Substitutions in a nanobody against a bacterial SUF system Fe-S cluster assembly protein

The site on this bacterial SUF system Fe-S cluster assembly protein posed a mixed chemical problem. Built largely from loops, it set aliphatic and aromatic side chains beside glutamates, so a binder had to cover greasy surface without stranding polar groups away from water.

Target sequence: MSLEKRPAGEESADRPSAADSPAPAERQGGTPPDAPAGGGSADDLKTRIVEALKSIHDPEIPVNIYDMGLVYGIDIDDGHVTVRMTLTSPACPVAQSLPLEVEMKIGAIEGVRSARVDVVWDPPWTPDRMSEEARLELGFF

Starting nanobody: QVQLQESGGGLVQPGGSLRLSCAASGTTFRLVYWGWYRQAPGKERELVASIFLDIPYGYAESVEGRFTISRDNVKNTLYLQMNSLKPEDTAMYYCRDERHGSWGQGTQVTVSS

The predicted pose of the binder on its target:
């Protein structure tokens, strides 16, 4: 029955006898919280990062940068996030501001300890990288 | 509602050049996907070239190497540079917003033979 990880999570695997799991407010029949919210796995964090990326647009393109296929990779290491992305051309008017917007939005996500964007140009972006949703939105069947 | 207006057509001798323009108005957004079509008398309208963002796309085989599509995003204008013109390039040339299906009124290109 103990399918929980070592409480390490703990780190804590071992609970000291009193100080770390604060008793809830009181205990008479009360229900503590909660939920064992174990969240915080890299997969959960990656999902939240992807959702944030889907909220970001080039101001002149009515499709978010993730569905446009501009994000080539997301690396998460102990809450340190690196997003590799490209732009549709090096002369793109948002070449300076869009990566900063991405860093700011990703860095605001709970569980992210740092966020960095690496802008890459190889391979060059092509329309084949767009999701089906982006193709439909832009009329590119 | 986007309005498209072509210009730059005219009469030219074989081997000559023209540059067509298509101005988009009625919106502050630049068009992402648009292109040039042409229709010769008695024929169906055919795609000449399109551009997606800044990437030229879809050149007809008959114009490849002679025509160049381009755009100016500040002026919200699409261009077709037409070099080495031939009598078979004679047609009414139309601009089209590919995303929404809107057409311009057309500009006539006539290559004398």
């Amino acid at each position: 029955m103990s399918l929980e990880k070592r409480p390490a999570g703990e780190e804590s695997a071992d609970r000291p006898s009193a100080a770390d799991s604060p008793a809830p407010a009181e205990r008479q029949g009360g229900t503590p919280p909660d939920a064992p919210a174990g969240g915080g796995s890299a997969d959960d964090l990656k999902t939240r990062i992807v959702e944030a990326l889907k909220s970001i647009h080039d101001p002149e393109i009515p499709v978010n940068i993730y569905d446009m296929g501009l994000v080539y990779g997301i690396d998460i290491d102990d809450g340190h996030v690196t997003v590799r992305m490209t732009l549709t051309s090096p002369a793109c008017p948002v070449a300076q501001s869009l990566p900063l917007e991405v860093e700011m939005k990703i860095g605001a996500i709970e569980g992210v300890r740092s966020a960095r964007v690496d802008v890459v140009w190889d391979p060059p972006w092509t329309p084949d990288r767009m999701s089906e949703e982006a193709r439909l939105e832009l009329g590119f069947f | 509602q986007v309005q498209l207006q072509e210009s730059g057509g005219g009469l030219v001798q074989p081997g000559g050049s023209l540059r067509l323009s298509c101005a988009a108005s009625g919106t502050t957004f630049r068009l992402v996907y648009w292109g040039w079509y042409r229709q010769a008398p008695g024929k169906e309208r055919e795609l000449v070239a399109s551009i997606f963002l800044d990437i030229p796309y879809g050149y007809a085989e008959s114009v490849e190497g002679r025509f160049t599509i381009s755009r100016d995003n500040v002026k919200n204008t699409l261009y077709l540079q037409m070099n080495s013109l031939k009598p078979e390039d004679t047609a009414m040339y139309y601009c089209r917003d590919e995303r929404h299906g809107s057409w311009g009124q057309g500009t006539q290109v006539t290559v004398s033979s």

Every structure and every effect on binding described here was computed rather than measured. Numbering runs sequentially along each chain and follows no antibody scheme.

In the starting model, the binder's CDR2 residues Phe52, Leu53, Ile55 and Tyr57 covered a hydrophobic patch that included target Ile61, Trp125, Pro127 and Phe140. Binder Arg30 in CDR1 and Arg99 in CDR3 formed salt bridges with target Glu60 and Glu137, respectively. Each step was made from the best design so far, the parent sequence.

The L53I variant was predicted to leave the binder about as able to bind the target. Both isomers rested against target Ile61, Thr88 and Trp125, suggesting that this spot tolerated either branching pattern. The parent sequence was kept.

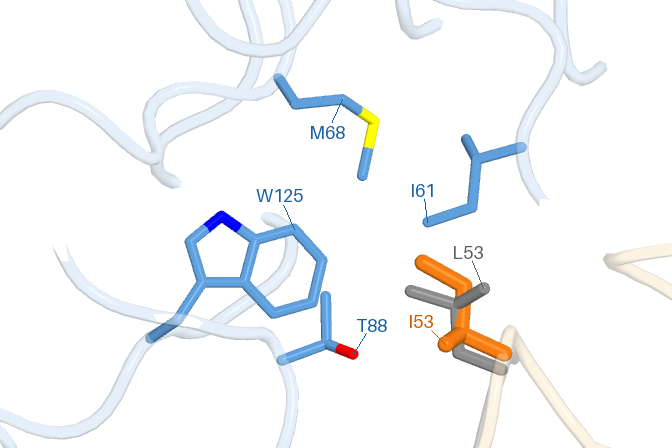
L53I, with the old side chain gray, the new one orange, and target Ile61, Met68, Thr88 and Trp125 blue. Dashes in these pictures mark polar contacts in a single prediction; only those that persist from model to model count as bonds in the text.

For I55V, Y57E and R99S together, the computed outcome was a binder likely looser than the parent. Binder Ile55 had touched target Trp125 and Pro127, Tyr57 had met target Phe140, and Arg99 had paired with target Glu137. The variant could not be placed reliably, so lost hydrophobic surface and the lost charge pair were only possible causes.

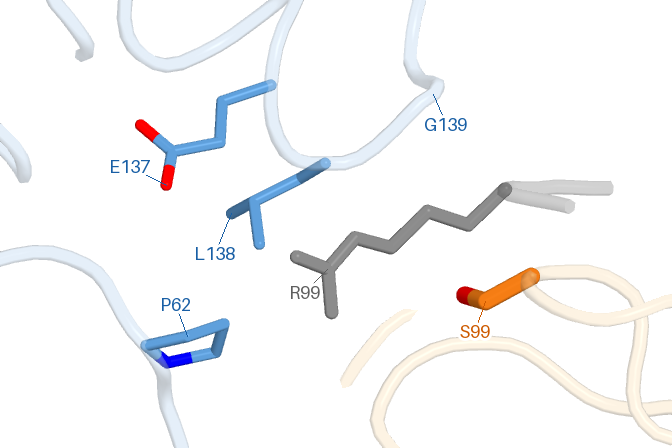
R99S beside target Pro62, Glu137, Leu138 and Gly139.

F52Y was evaluated next and was predicted to bind more weakly. Binder Phe52 had sat among target Trp125, Pro127, Met130, Leu138 and Phe140. No dependable pose emerged for tyrosine, but burying a hydroxyl in such nonpolar surroundings would plausibly be costly.

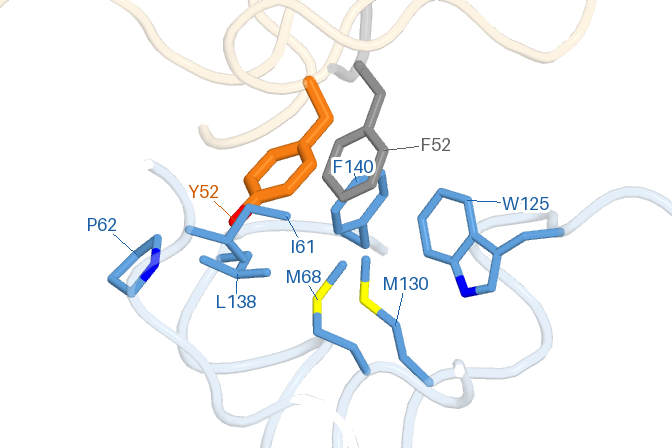
F52Y among target Ile61, Met68, Trp125, Met130, Leu138 and Phe140.

Were F52Y, D54Q and Y57A adopted, the target was expected to be held more weakly. This set repeated the unfavorable hydroxyl, removed the ring that had met target Phe140, and replaced an aspartate that only grazed target Ser89. The binding geometry was uncertain, and the two added substitutions evidently did not rescue F52Y.

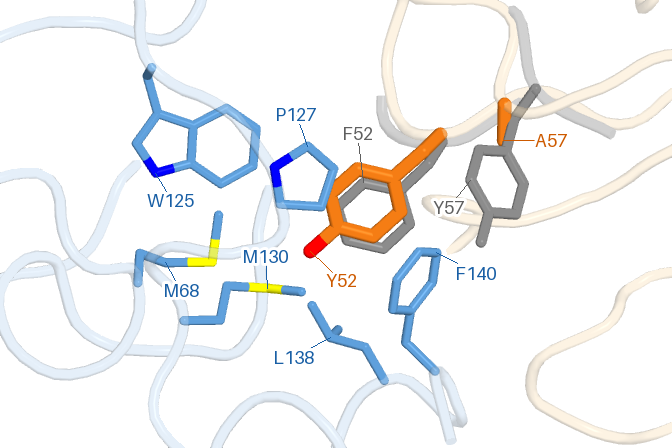
F52Y and Y57A overlaid on the parent pose, near target Trp125, Pro127, Leu138 and Phe140.

The variant combining R30W, Y33V and L53I was judged detrimental in the prediction, with no clear placement on the target. It gave up the charge that paired with target Glu60 and the CDR1 ring that lay against target Gly139 and Phe140. Since L53I alone had been neutral, suspicion fell on the two CDR1 changes.

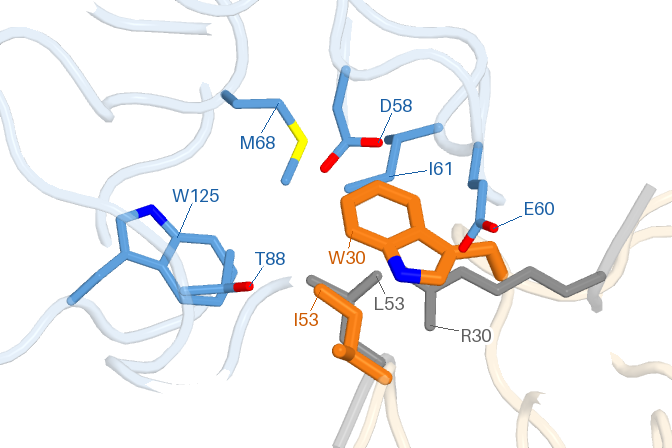
R30W and L53I overlaid on the parent pose, near target Glu60, Ile61, Thr88 and Trp125.

Y33S alone was predicted to leave the binder less able to bind. Serine may have been too short to replace the tyrosine's contacts with target Gly139 and Phe140, though there was no trustworthy pose to confirm this. The starting design remained the parent sequence.

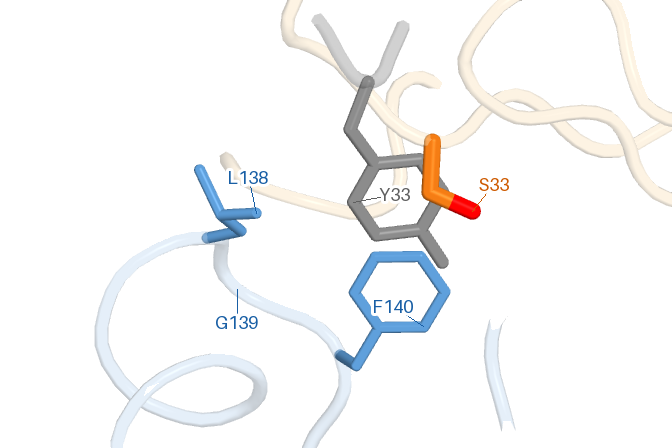
Y33S beside target Leu138, Gly139 and Phe140.

For E98K in CDR3, the modelled outcome was a binder likely tighter than the parent. Neither side chain made a lasting target contact, but the pose shifted. Binder Phe29 and Val32 took over from Arg30 in packing against target Glu60, and binder Tyr33 traded target Gly139 and Phe140 for Pro62. The charge reversal may have suited this acidic target at a distance. E98K was carried forward.

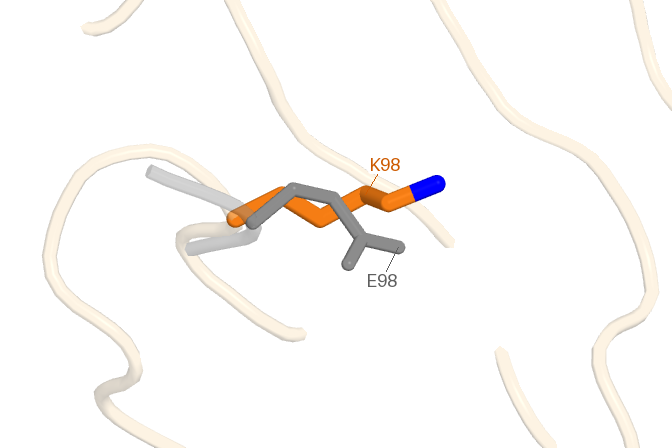
E98K, with the earlier binder overlaid on the variant's pose and no target residue near enough to draw.

Evaluated together, T28D, V32I, Y33N and L53V were predicted to bind more strongly, in a different pose. In CDR1, Ile32 reached target Ile61, Pro62 and Leu138, arguably better company for an aliphatic group than target Glu60 had been for valine. Binder Asn33 kept the tyrosine's hydrogen bond to the backbone of target Leu138 and touched target Phe140. Binder Val53 met target Ile61 where leucine had met Thr88 and Trp125, while binder position 28 stayed out of contact. No single substitution could be credited, and all four entered the parent sequence.

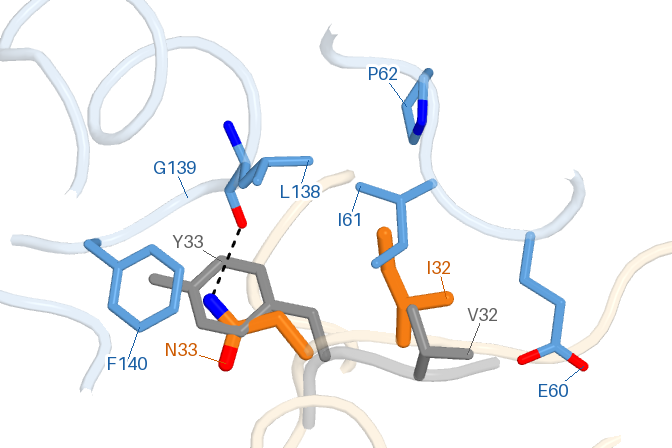
Y33N and V32I near target Ile61, Pro62, Leu138 and Phe140, with the earlier binder overlaid on the variant's pose.

Were P56N adopted at this step, the target was expected to be held far more weakly. Pro56 in CDR2 had no stable target contact and the variant had no reliable pose, so contacts did not explain the result. Proline was kept.

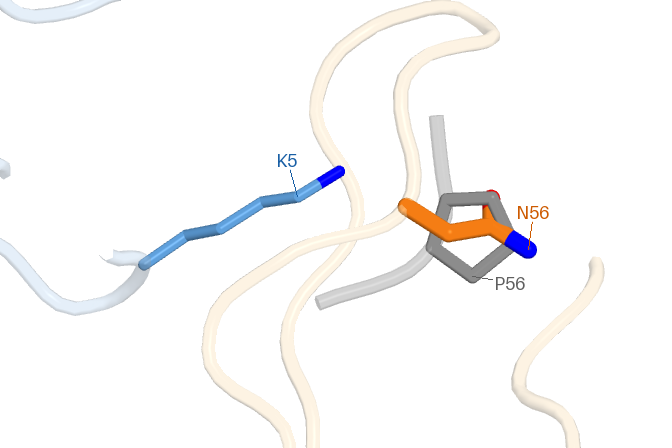
P56N with target Lys5.

The verdict computed for R30Y, V53D, D54L and Y57L was strongly detrimental. The set removed binder Arg30's salt bridge to target Glu60, put a carboxylate where valine had touched target Ile61, and altered the binder residues beside target Ser89 and Phe140. Charge against a hydrophobic surface was a plausible cost, but the variant could not be positioned with confidence.

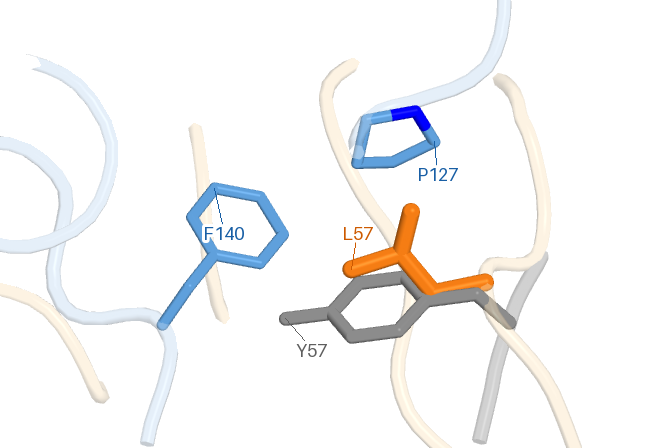
Y57L overlaid on the parent pose, near target Pro127 and Phe140.

The variant carrying F52I, V53P, D54E and R99S was predicted to be far less able to bind, and it too lacked a credible pose. Binder Phe52 had contacted target Ile61, Met68, Trp125, Leu138 and Phe140, a span isoleucine probably could not cover. Proline might have distorted CDR2, and serine could not reproduce the arginine's salt bridge to target Glu137. These effects were not separable, and the parent stood.

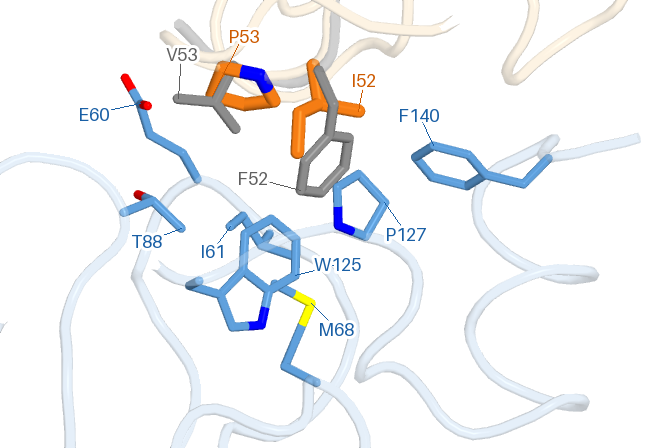
F52I and V53P overlaid on the parent pose, near target Ile61, Met68, Thr88, Trp125 and Phe140.

For G58E in CDR2, the computed outcome was a likely tighter binder. Neither residue engaged the target steadily, but the pose shifted and binder Tyr57 gained contact with target Pro127. Replacing a flexible glycine may have steadied the neighboring backbone. G58E was carried forward.

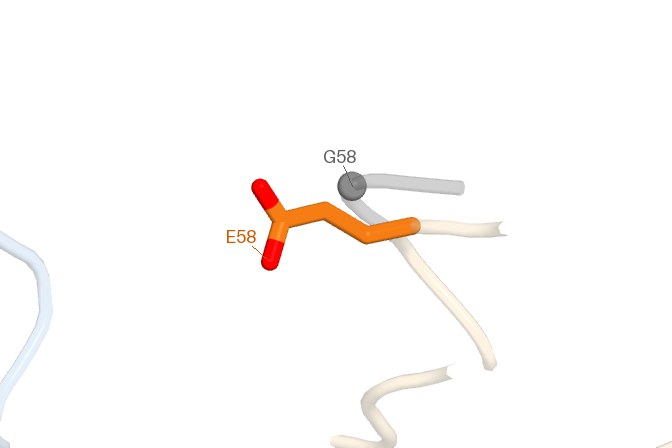
G58E, with no target residue near enough to draw.

F29A, P56G, R99Y and G101N were evaluated as a set and predicted to bind more weakly. Binder Tyr99 still lay against target Pro62, Glu137 and Leu138, but lacked the arginine's salt bridge and backbone hydrogen bond to Glu137. The other three positions had no persistent contacts before or after. As the pose shifted, binder Ile32 lost target Ile61, and binder Tyr57 lost target Pro127 and Phe140. Either lost polar bonds or altered loops could have been responsible, and the set was dropped.

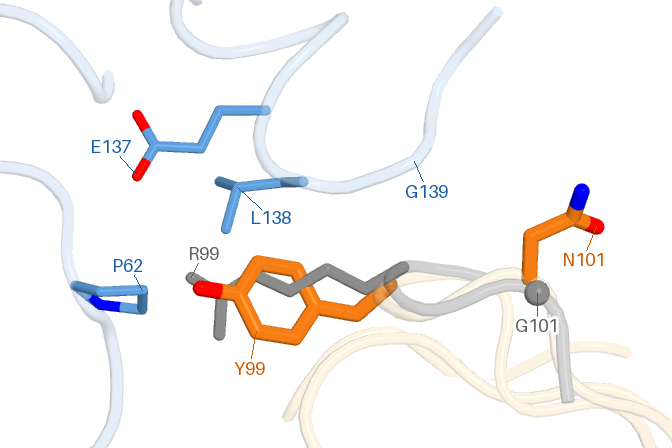
R99Y and G101N near target Pro62, Glu137, Leu138 and Gly139.

With F29S, W34M and P56N adopted, the target was expected to be held more tightly. Binder Asn56 lay against target Trp125 and Pro127, where proline had made no steady contact, while CDR1 positions 29 and 34 stayed off the interface. Binder Val53 gained packing on target Thr88, binder Asp54 formed a backbone-to-backbone hydrogen bond with that threonine, and binder Arg30 bonded to the backbone of target Glu60. In exchange, binder Tyr57 left target Pro127 and Phe140, and binder Arg99 left target Pro62. Since P56N alone had fared far worse, its effect apparently depended on G58E, the accompanying CDR1 changes, or both. All three substitutions were carried forward.

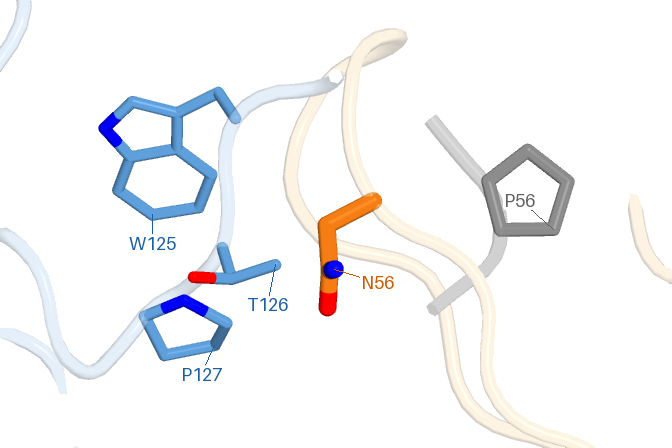
P56N near target Trp125, Thr126 and Pro127, with the earlier binder overlaid on the variant's pose.

The K98G variant received a predicted verdict of detrimental. Lysine had only brushed target Gly139 and Phe141, and glycine's contacts with these and target Leu138 were just as faint. However, the backbone bond between binder Asp54 and target Thr88 disappeared, suggesting an indirect effect of charge or CDR3 flexibility. Lysine was retained.

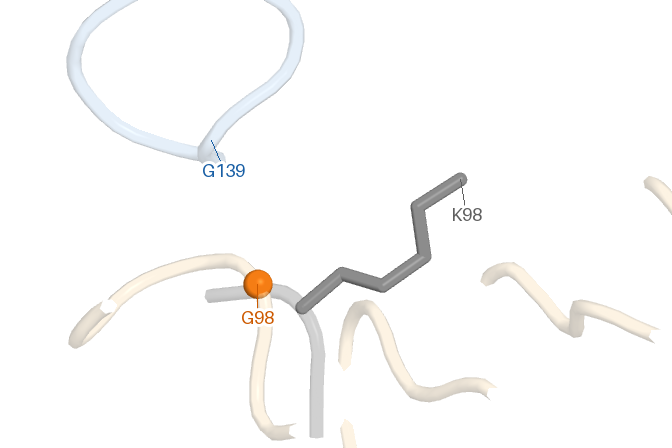
K98G beside target Gly139.

The best design overall carried T28D, F29S, V32I, Y33N, W34M, L53V, P56N, G58E and E98K. It was predicted to be far better than the start, with moderate confidence in its modelled interface.

Final nanobody: QVQLQESGGGLVQPGGSLRLSCAASGTDSRLINMGWYRQAPGKERELVASIFVDINYEYAESVEGRFTISRDNVKNTLYLQMNSLKPEDTAMYYCRDKRHGSWGQGTQVTVSS

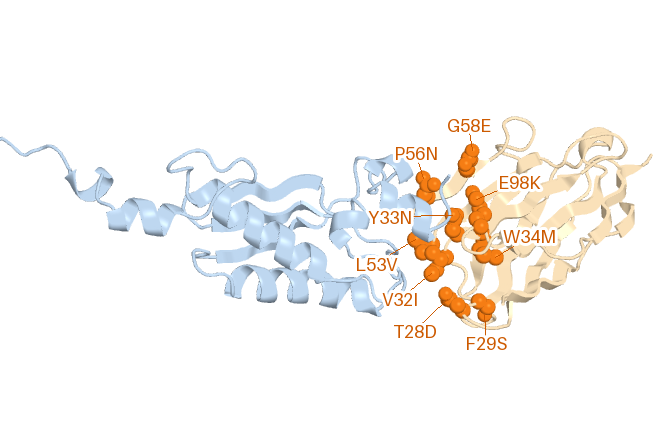
The final complex, with the target pale blue, the binder pale orange, and side chains that differ from the start as orange spheres.

The predictions favored an interface centered on CDR2. Binder Phe52 supplied a nonpolar ring against target Ile61, Met68, Trp125, Leu138 and Phe140, and aliphatic side chains at binder positions 53 and 55 covered target Ile61, Thr88 and Trp125. Compact polar residues surrounded this core: binder Asn33 bonded to the backbone of target Leu138, Asp54 bonded to target Thr88 and Ser89, and Asn56 rested on target Trp125 and Pro127, though only in a suitable background. Target Glu60 was met by hydrogen-bond donors and positive charge, from binder Arg30 and framework residues Arg71 and Asn73. In CDR3, lysine was preferred at 98, and Arg99 remained against target Leu138.

The predictions disfavored tyrosine at binder position 52, serine at 33, and glutamate or glycine at 98. Less certainly, because these were tried only in combinations, they also argued against aspartate or proline at 53 and against replacing binder Arg30, Tyr57 or Arg99.